# Side-chain changes in a nanobody against a plasmid stabilization system protein

The starting design is a 124-residue nanobody (VHH) modelled against a plasmid stabilization system protein, possibly a single domain of it, from candidate phyla bacteria. All structures and binding effects described here are computed, and none has been measured.

Target sequence: MRESKSVEYSNQFTKQLKKASIKIKKAFLRRRQLFIQNPQHPLLKNHSLVGELAGLSSFNVTGDWRAVFKEEINKITFVALGTHSQLYR

Starting nanobody sequence: QVQLVESGGGSVQAGGSLRLSCAASGSISSFLFMAWFRQAPGKGREGVAVINKSPHYADAVKGRFTISQDNAKNTLYLQMNSLKPEDTAMYYCAATKYLPLGGRLLRAESYQYWGQGTQVTVSS

Computed backbone of the complex, before any changes:
């Protein structure tokens, strides 16, 4: 059931969001809502990660900020938030 | 309180197979990544395989080893085929709840929880 999934947040994500600027917090909330409504919206650039990160996905928040999540049958878990270089270097 | 316990190690002739198991005391679905590492005498721990949904392997074991997990049995597995003497090592199960920055998931520093290990010995 793709459209009725619960949304959860890891401890890591929660700490990263708490430390983020108000601009990033607001941007994430807007992009999360967009993701819930239309996960394939072009602004999100939603895609599966590869290599060692296979099994995770990301979408764009704003600028070079990304939200990383794990998608399961009944659940989406946000696992990390950061800039592209913070997450993937 | 998380505990990881490996089993399935032993001695086998080159070309043989073994299947390692790692039983977890807590739900394995609570971990973001689980992995197998190995350590030969006098060497550091090296990453062998890591999994979330999809596996990723060190070059030395690609095509020979298969990592998998069974959430219902709360167990991580490593199927090791075509074993070579170079695979002789203590094998460790590891897990983490976080995404290490930089994505270095075959590095031991990325893991929070470790088992005590199970010995694999491959003779010529």
């Amino acid at each position: 059931m793709r459209e009725s999934k619960s949304v959860e947040y890891s401890n890591q994500f929660t700490k990263q969001l708490k430390k983020a600027s108000i601009k990033i917090k607001k941007a994430f909330l807007r992009r999360r809502q967009l993701f819930i409504q239309n996960p394939q919206h072009p602004l999100l650039k939603n895609h599966s990660l590869v290599g060692e990160l296979a099994g995770l996905s990301s979408f764009n928040v704003t600028g070079d900020w990304r939200a990383v999540f794990k998608e399961e049958i009944n659940k989406i878990t946000f696992v990390a938030l950061g800039t592209h270089s913070q997450l993937y270097r | 309180q998380v505990q990881l316990v490996e089993s399935g190690g032993g001695s086998v002739q080159a070309g043989g197979s073994l299947r390692l198991s790692c039983a977890a005391s807590g739900s394995i679905s609570s971990f973001l990544f689980m992995a197998w590492f190995r350590q030969a005498p006098g060497k550091g721990r090296e990453g062998v395989a890591v999994i979330n949904k999809s596996p990723h392997y060190a070059d030395a074991v690609k095509g020979r080893f298969t990592i998998s997990q069974d959430n219902a049995k709360n167990t991580l597995y490593l199927q090791m085929n075509s074993l070579k003497p170079e695979d002789t090592a203590m094998y460790y199960c590891a897990a983490t709840k976080y995404l290490p920055l930089g994505g270095r998931l075959l590095r031991a520093e990325s893991y929070q929880y470790w088992g005590q290990g199970t010995q694999v010995t491959v003779s010529s």

Numbering runs sequentially along each chain and follows no antibody scheme.

All three binding loops meet the target. In CDR1, L32 rests on target strand residue V79 and F33 on target loop residue L56. CDR2 lies along the target loop spanning G51 to G55, with binder N52 and K53 hydrogen bonding to target K70 and the backbone of target E71, respectively. CDR3 reaches target Q12 and A80, and its backbone forms hydrogen bonds with target Q12, E52 and L87. The starting design serves as the current lead until a candidate outranks it.

## CDR2 at target A54 and CDR3 near target L87

For the S54->G candidate, we would expect binding about on par with the current lead's. Binder S54 in CDR2 rests against target A54, and glycine only grazes that residue. The serine side chain appears to contribute little, and the change is not retained.

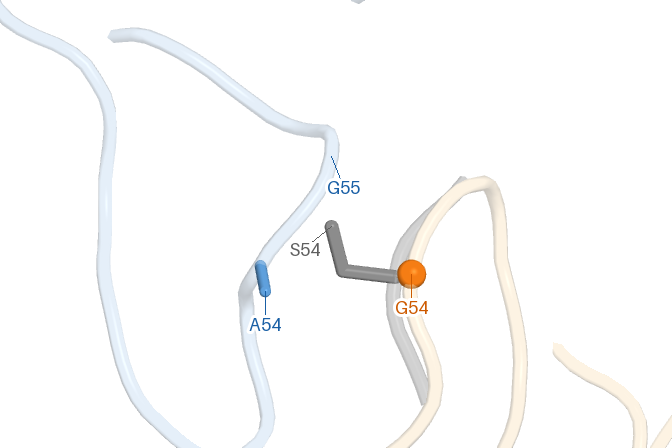
Binder S54->G beside target A54 and G55, with the old side chain in gray, the new one in orange and target residues in blue, as in all close-ups. Only one of the repeated predictions is pictured each time, with dashes for its possible hydrogen bonds; the discussion ignores those that don't recur across predictions.

Benchmarked against the current lead, G102->D ranks lower in predicted binding. Binder G102 in CDR3 forms a main-chain hydrogen bond with target L87, a helix residue. Aspartate loses this bond and makes only glancing contact with target L87, Y88 and R89, with no salt bridge to the arginine. Glycine may permit a backbone shape that this arrangement needs.

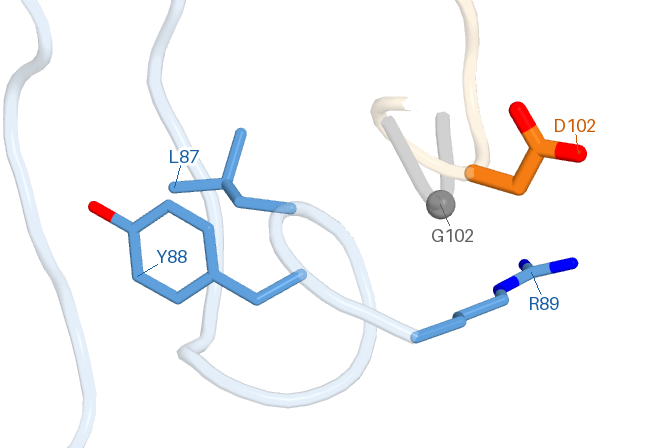
Binder G102->D with target L87, Y88 and R89.

Predicted affinity for the L99->F candidate goes up. Binder L99 in CDR3 hydrogen bonds through its backbone to target Q12 and lies against target A80. Phenylalanine preserves both interactions and extends to target L53, L56, V68, L87 and Y88. The larger ring probably fills a hydrophobic pocket that leucine leaves partly empty. Binder K53 also gains contact with target K70. This candidate becomes the current lead.

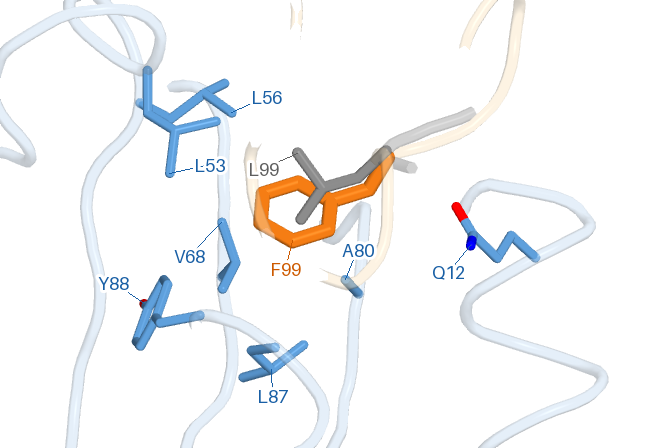
Binder L99->F with target Q12, L53, L56, V68, A80, L87 and Y88.

## CDR1, CDR2 and CDR3 around target L53 and L56

Assuming the binder acquires F33->V, the complex is predicted to be less stable. In the current lead, binder F33 covers target L53 and L56, whereas the shorter valine has no persistent contact with the target. Binder N52 and H56 gain hydrogen bonds to the backbone of target A54 and G51, respectively, but these apparently cannot replace the lost hydrophobic surface.

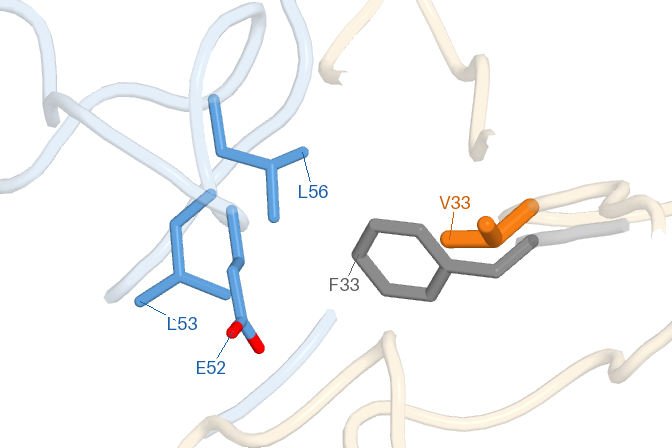
Binder F33->V with target E52, L53 and L56.

Computational scoring places G102->N below the current lead. Asparagine leans against target R89 but gives up the glycine's main-chain bond to target L87. Elsewhere, binder L106 engages target E52 and binder K53 leaves target K70. Because a neutral side chain also fares worse, aspartate's charge is unlikely to be the whole explanation at this position.

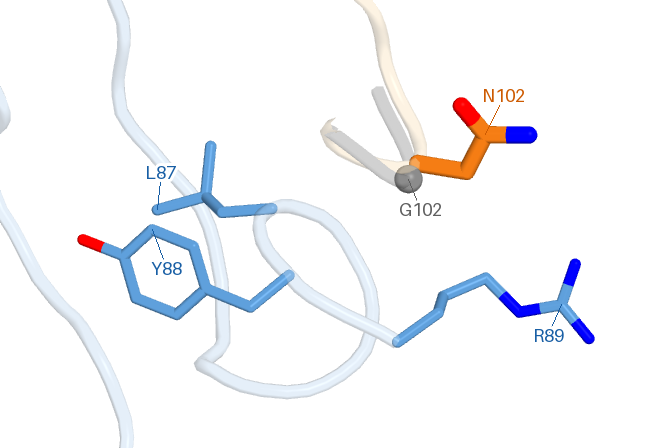
Binder G102->N with target L87, Y88 and R89.

For S54->L/F99->L/G102->N, expected binding is weaker than the current lead's. Binder L54 adds contact with target G55, and binder N102 bonds through its main chain to target Q86 in place of L87. Returning binder position 99 to leucine leaves only the interactions with target Q12 and A80. Both the reversal and the asparagine are unfavorable in single-change comparisons, so the effect of leucine at binder position 54 remains unknown.

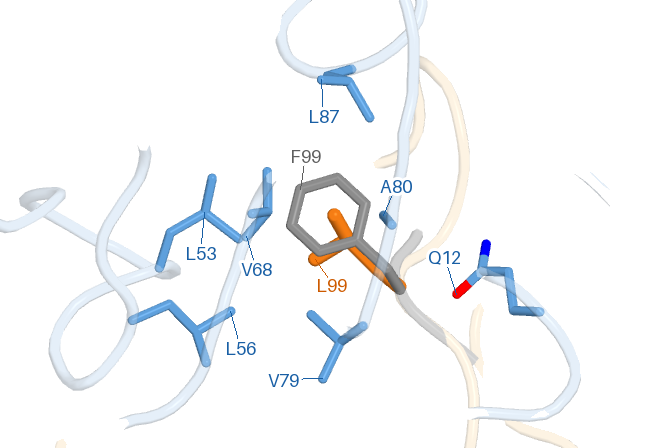
Binder F99->L with target Q12, L53, L56, V68, V79, A80 and L87.

Compared with the current lead, S54->T ranks about equally in predicted binding and is not adopted. Threonine sits against target A54 just as serine does, and its extra methyl group reaches no new partner. Together with the glycine result, this suggests that binder position 54 is indifferent among small residues.

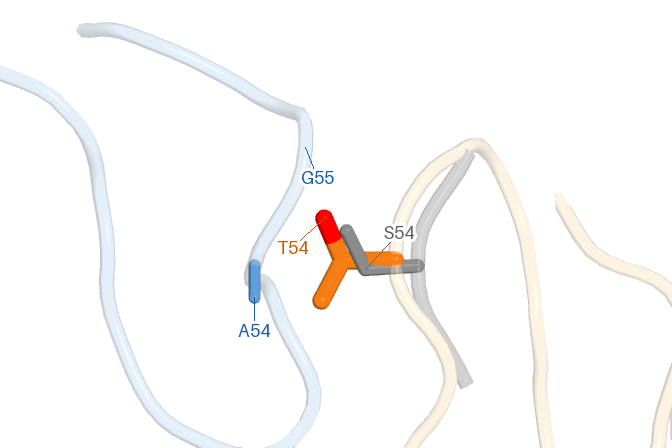
Binder S54->T with target A54 and G55.

Predicted affinity for L32->I/K53->H/L101->N falls sharply. Binder I32 still meets target V79. Histidine at binder position 53, however, loses the lysine's contacts with target G55 and K70 and its hydrogen bond to the backbone of target E71. In CDR3, binder L101 lies against target L87, while the polar asparagine only brushes target Q86, and neighboring binder G102 loses its bond to target L87. Binder L105 and L106 gain contacts with target L53 and E52, respectively, but the losses in two loops probably outweigh them. No single change can be assigned the drop.

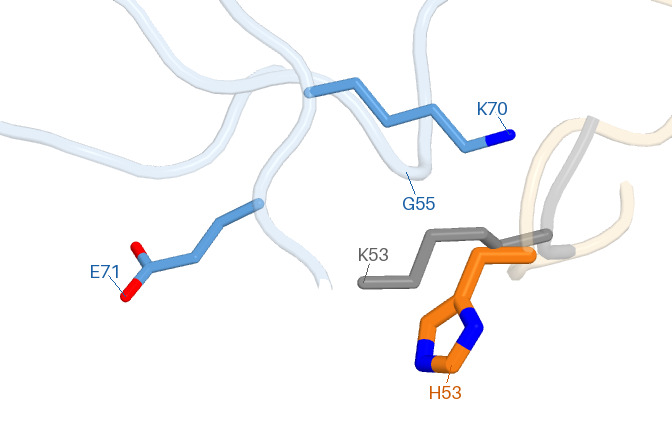
Binder K53->H with target G55, K70 and E71.

With S30->D/N52->R/Y98->D in the binder, the modelled complex is about as stable as before. Binder position 30 stays clear of the target, and D98 contacts target Q12 as the tyrosine does. Binder R52 trades asparagine's hydrogen bond to target K70 for bonds to the backbone of target A54 and G55, and it touches target L56. It also brings a positive charge near target K70, while binder K53 releases target K70 and E71. Gains and losses may cancel, and the current lead is unchanged.

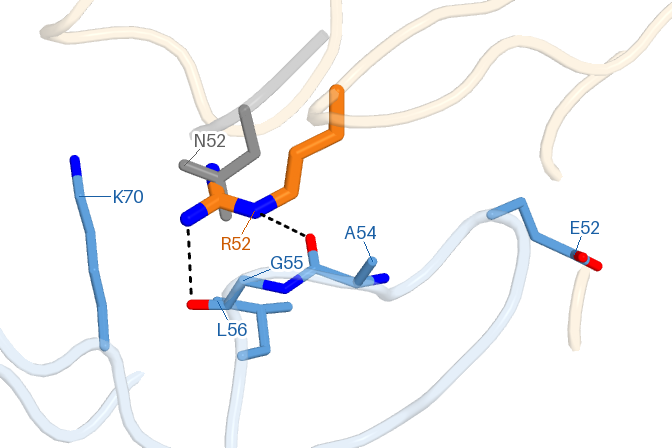
Binder N52->R with target E52, A54, G55, L56 and K70.

## CDR3 between target E52 and R89, and CDR1 at target V79

Scored against the target, G103->L falls below the current lead in predicted binding. Binder G103 has no lasting target contact, and leucine reaches target L53 and Y88. Although those contacts look chemically suitable, binder K53 loses target K70 and E71, and binder S54 loses target A54. A side chain here may constrain CDR3 or shift how the nanobody sits.

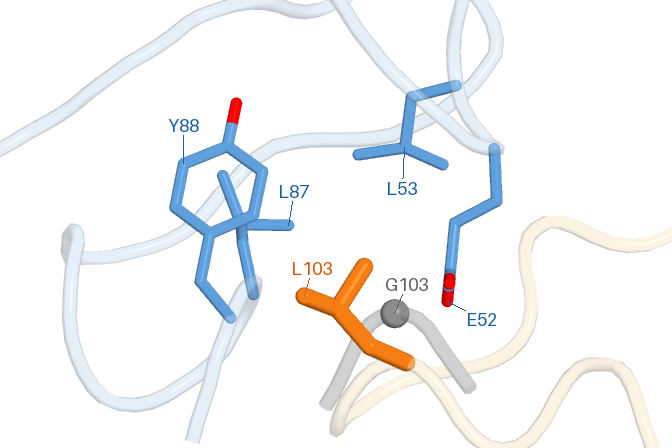
Binder G103->L with target E52, L53, L87 and Y88.

We would expect the L106->Y candidate to bind more weakly than the current lead. Binder L106 in CDR3 only skims target E52, and tyrosine lies more fully against it. The added contact does not explain the decline, although an aromatic ring offers no complementary charge to a glutamate.

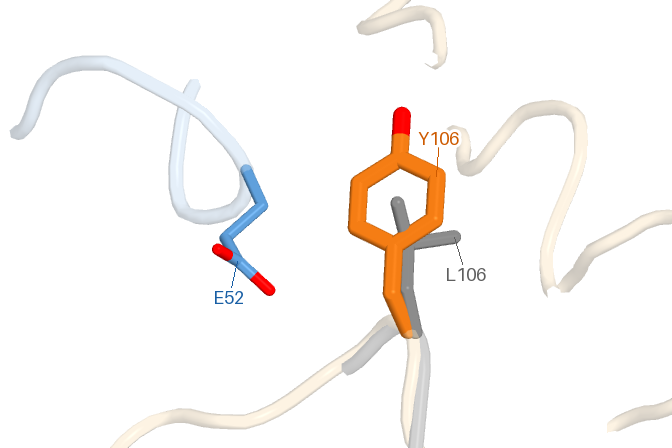
Binder L106->Y with target E52.

Set against the current lead, G102->S ranks lower in computed binding. Even this small side chain removes the main-chain bond to target L87, leaving faint contact with target L87, Y88 and R89. Binder L106 engages target E52 without restoring the ranking. Aspartate, asparagine and serine thus share the same lost bond, suggesting that glycine matters while this position supplies it.

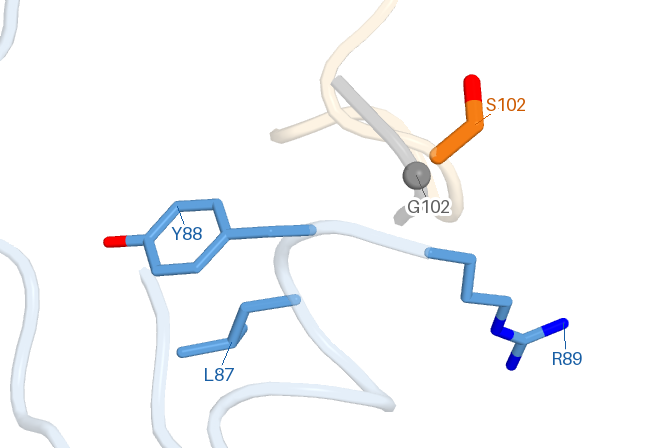
Binder G102->S with target L87, Y88 and R89.

Predicted affinity for L32->N drops steeply. Asparagine remains against target V79, like the leucine it replaces in CDR1, so loss of that contact is not the cause. A plausible reason is that a polar amide gives up water to sit against a valine side chain that cannot hydrogen bond with it. Binder K53 also leaves target K70, while binder L106 gains a hold on target E52.

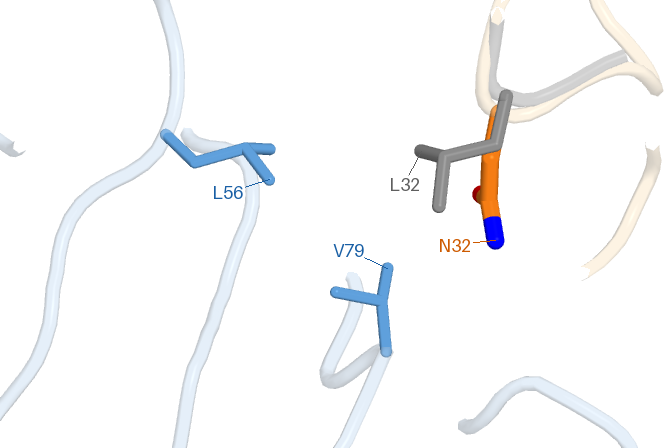
Binder L32->N with target L56 and V79.

## CDR3 and CDR2 along the target loop from E52 to L56

If the binder takes on Y98->D/L105->P, the complex is predicted to be more stable. Binder D98 maintains contact with target Q12. Binder P105 loses leucine's backbone hydrogen bond to target E52 but rests against both E52 and L53 of the target. The main-chain bond to target L87 passes from binder G102 to G103, and binder K53 lets go of target K70 and E71. Proline may hold CDR3 in a favorable shape, but neither change is tested alone. Both carry forward into the current lead.

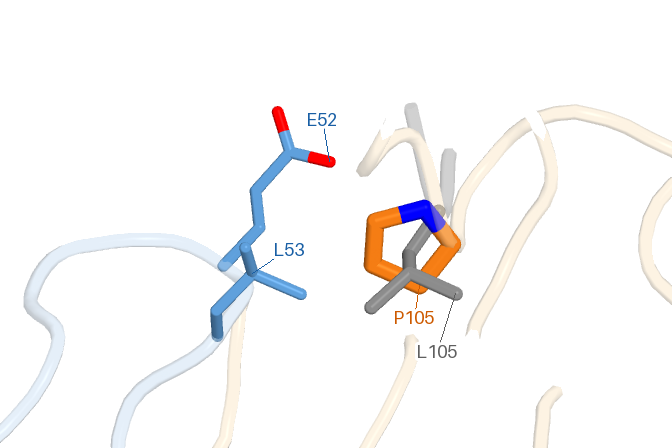
Binder L105->P with target E52 and L53.

Computed scoring puts K53->R/P55->G/L106->R above the current lead. Binder R53 keeps lysine's contact with target G55 and adds target A54. Binder position 55 stays off the target as either proline or glycine, so any effect there is presumably indirect. Binder R106 turns a marginal contact with target E52 into a salt bridge, supplying the charge that leucine and tyrosine lack, and binder L32 gains target L56. The salt bridge is a plausible contributor, though it is not isolated. The current lead now includes all three changes.

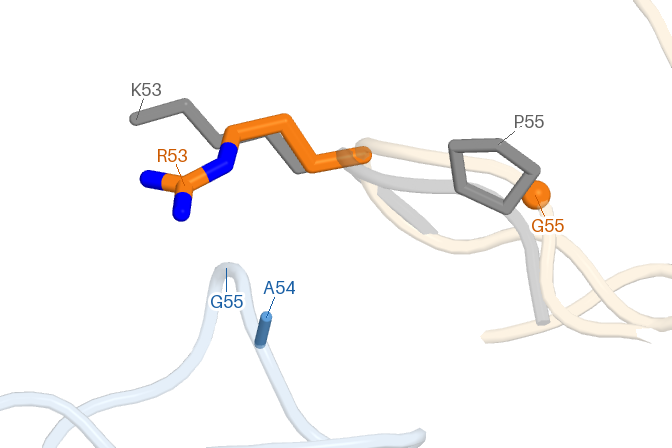
Binder K53->R and P55->G with target A54 and G55.

For F31->W/N52->E/G103->N, predicted binding is weaker than the current lead's. Binder W31 loses phenylalanine's slight contact with target K70. Binder E52 gives up a hydrogen bond to the backbone of target A54, but forms a salt bridge with target K70 and lies against target G55 and L56. Binder N103 disengages, and the bond to target L87 returns to binder G102. The decline fits a preference for glycine at binder position 103, although the combined changes leave the cause open.

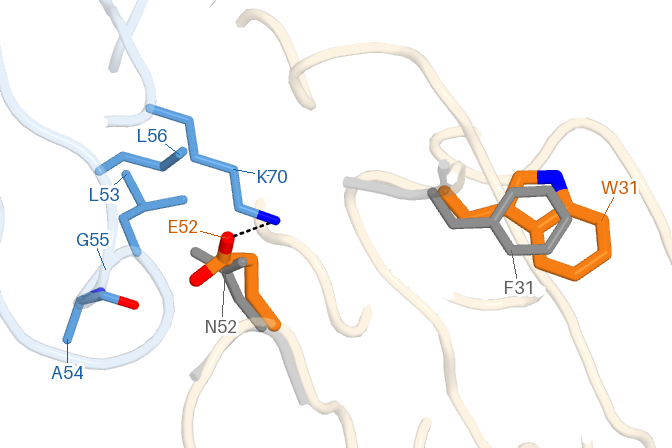
Binder N52->E and F31->W with target L53, A54, G55, L56 and K70.

Benchmarked against the current lead, N52->V/G102->K ranks about equally in predicted binding and is not retained. Binder V52 exchanges the hydrogen bond to target A54 for contact with target G55 and L56. Binder K102 lies along target Y88 and R89 and hydrogen bonds to the latter's backbone, while binder L32 loses target L56 and binder R53 loses target A54. Position 102 may be more tolerant now that binder G103 supplies the bond to target L87, or the two changes may offset each other.

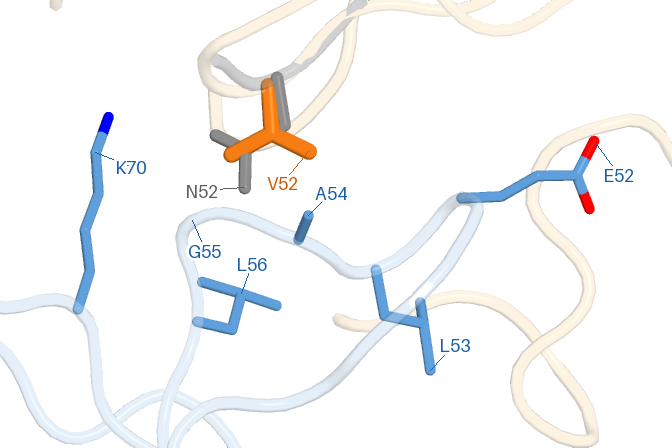
Binder N52->V with target E52, L53, A54, G55, L56 and K70.

## What the target wants from a binder

The best design carries K53->R/P55->G/Y98->D/L99->F/L105->P/L106->R. Its predicted binding is far better than the starting design's, and its interface is modelled with confidence.

Final nanobody sequence: QVQLVESGGGSVQAGGSLRLSCAASGSISSFLFMAWFRQAPGKGREGVAVINRSGHYADAVKGRFTISQDNAKNTLYLQMNSLKPEDTAMYYCAATKDFPLGGRPRRAESYQYWGQGTQVTVSS

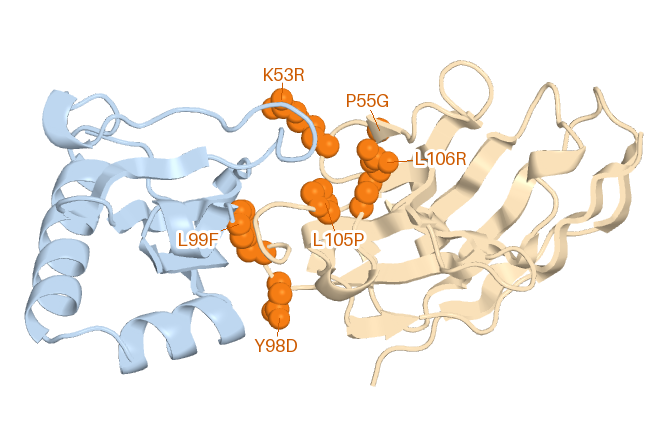
The whole final complex, with the target in pale blue, the binder in pale orange and side chains that differ from the start as orange spheres.

The predictions favor a hydrophobic center. Phenylalanine at binder position 99 fills the space among target L53, L56, V68, A80, L87 and Y88 while its backbone bonds to target Q12. Binder F33 covers target L53 and L56, and binder L32 supplies a nonpolar side chain against target L56 and V79. Smaller residues at 33 or 99 are disfavored, and polar asparagine at 32 is strongly so.

Around this center, the models favor a CDR3 backbone that can hydrogen bond to target L87, with glycine the safest choice at binder positions 102 and 103. Binder P105 against target E52 and L53, R106 paired with target E52, and R53 over target A54 and G55 belong to the favored design, with support only in combination. Binder position 54 tolerates small alternatives. Bulk added merely to gain contact is best avoided, since leucine at binder position 103 and tyrosine at 106 each touch more of the target yet lower predicted affinity.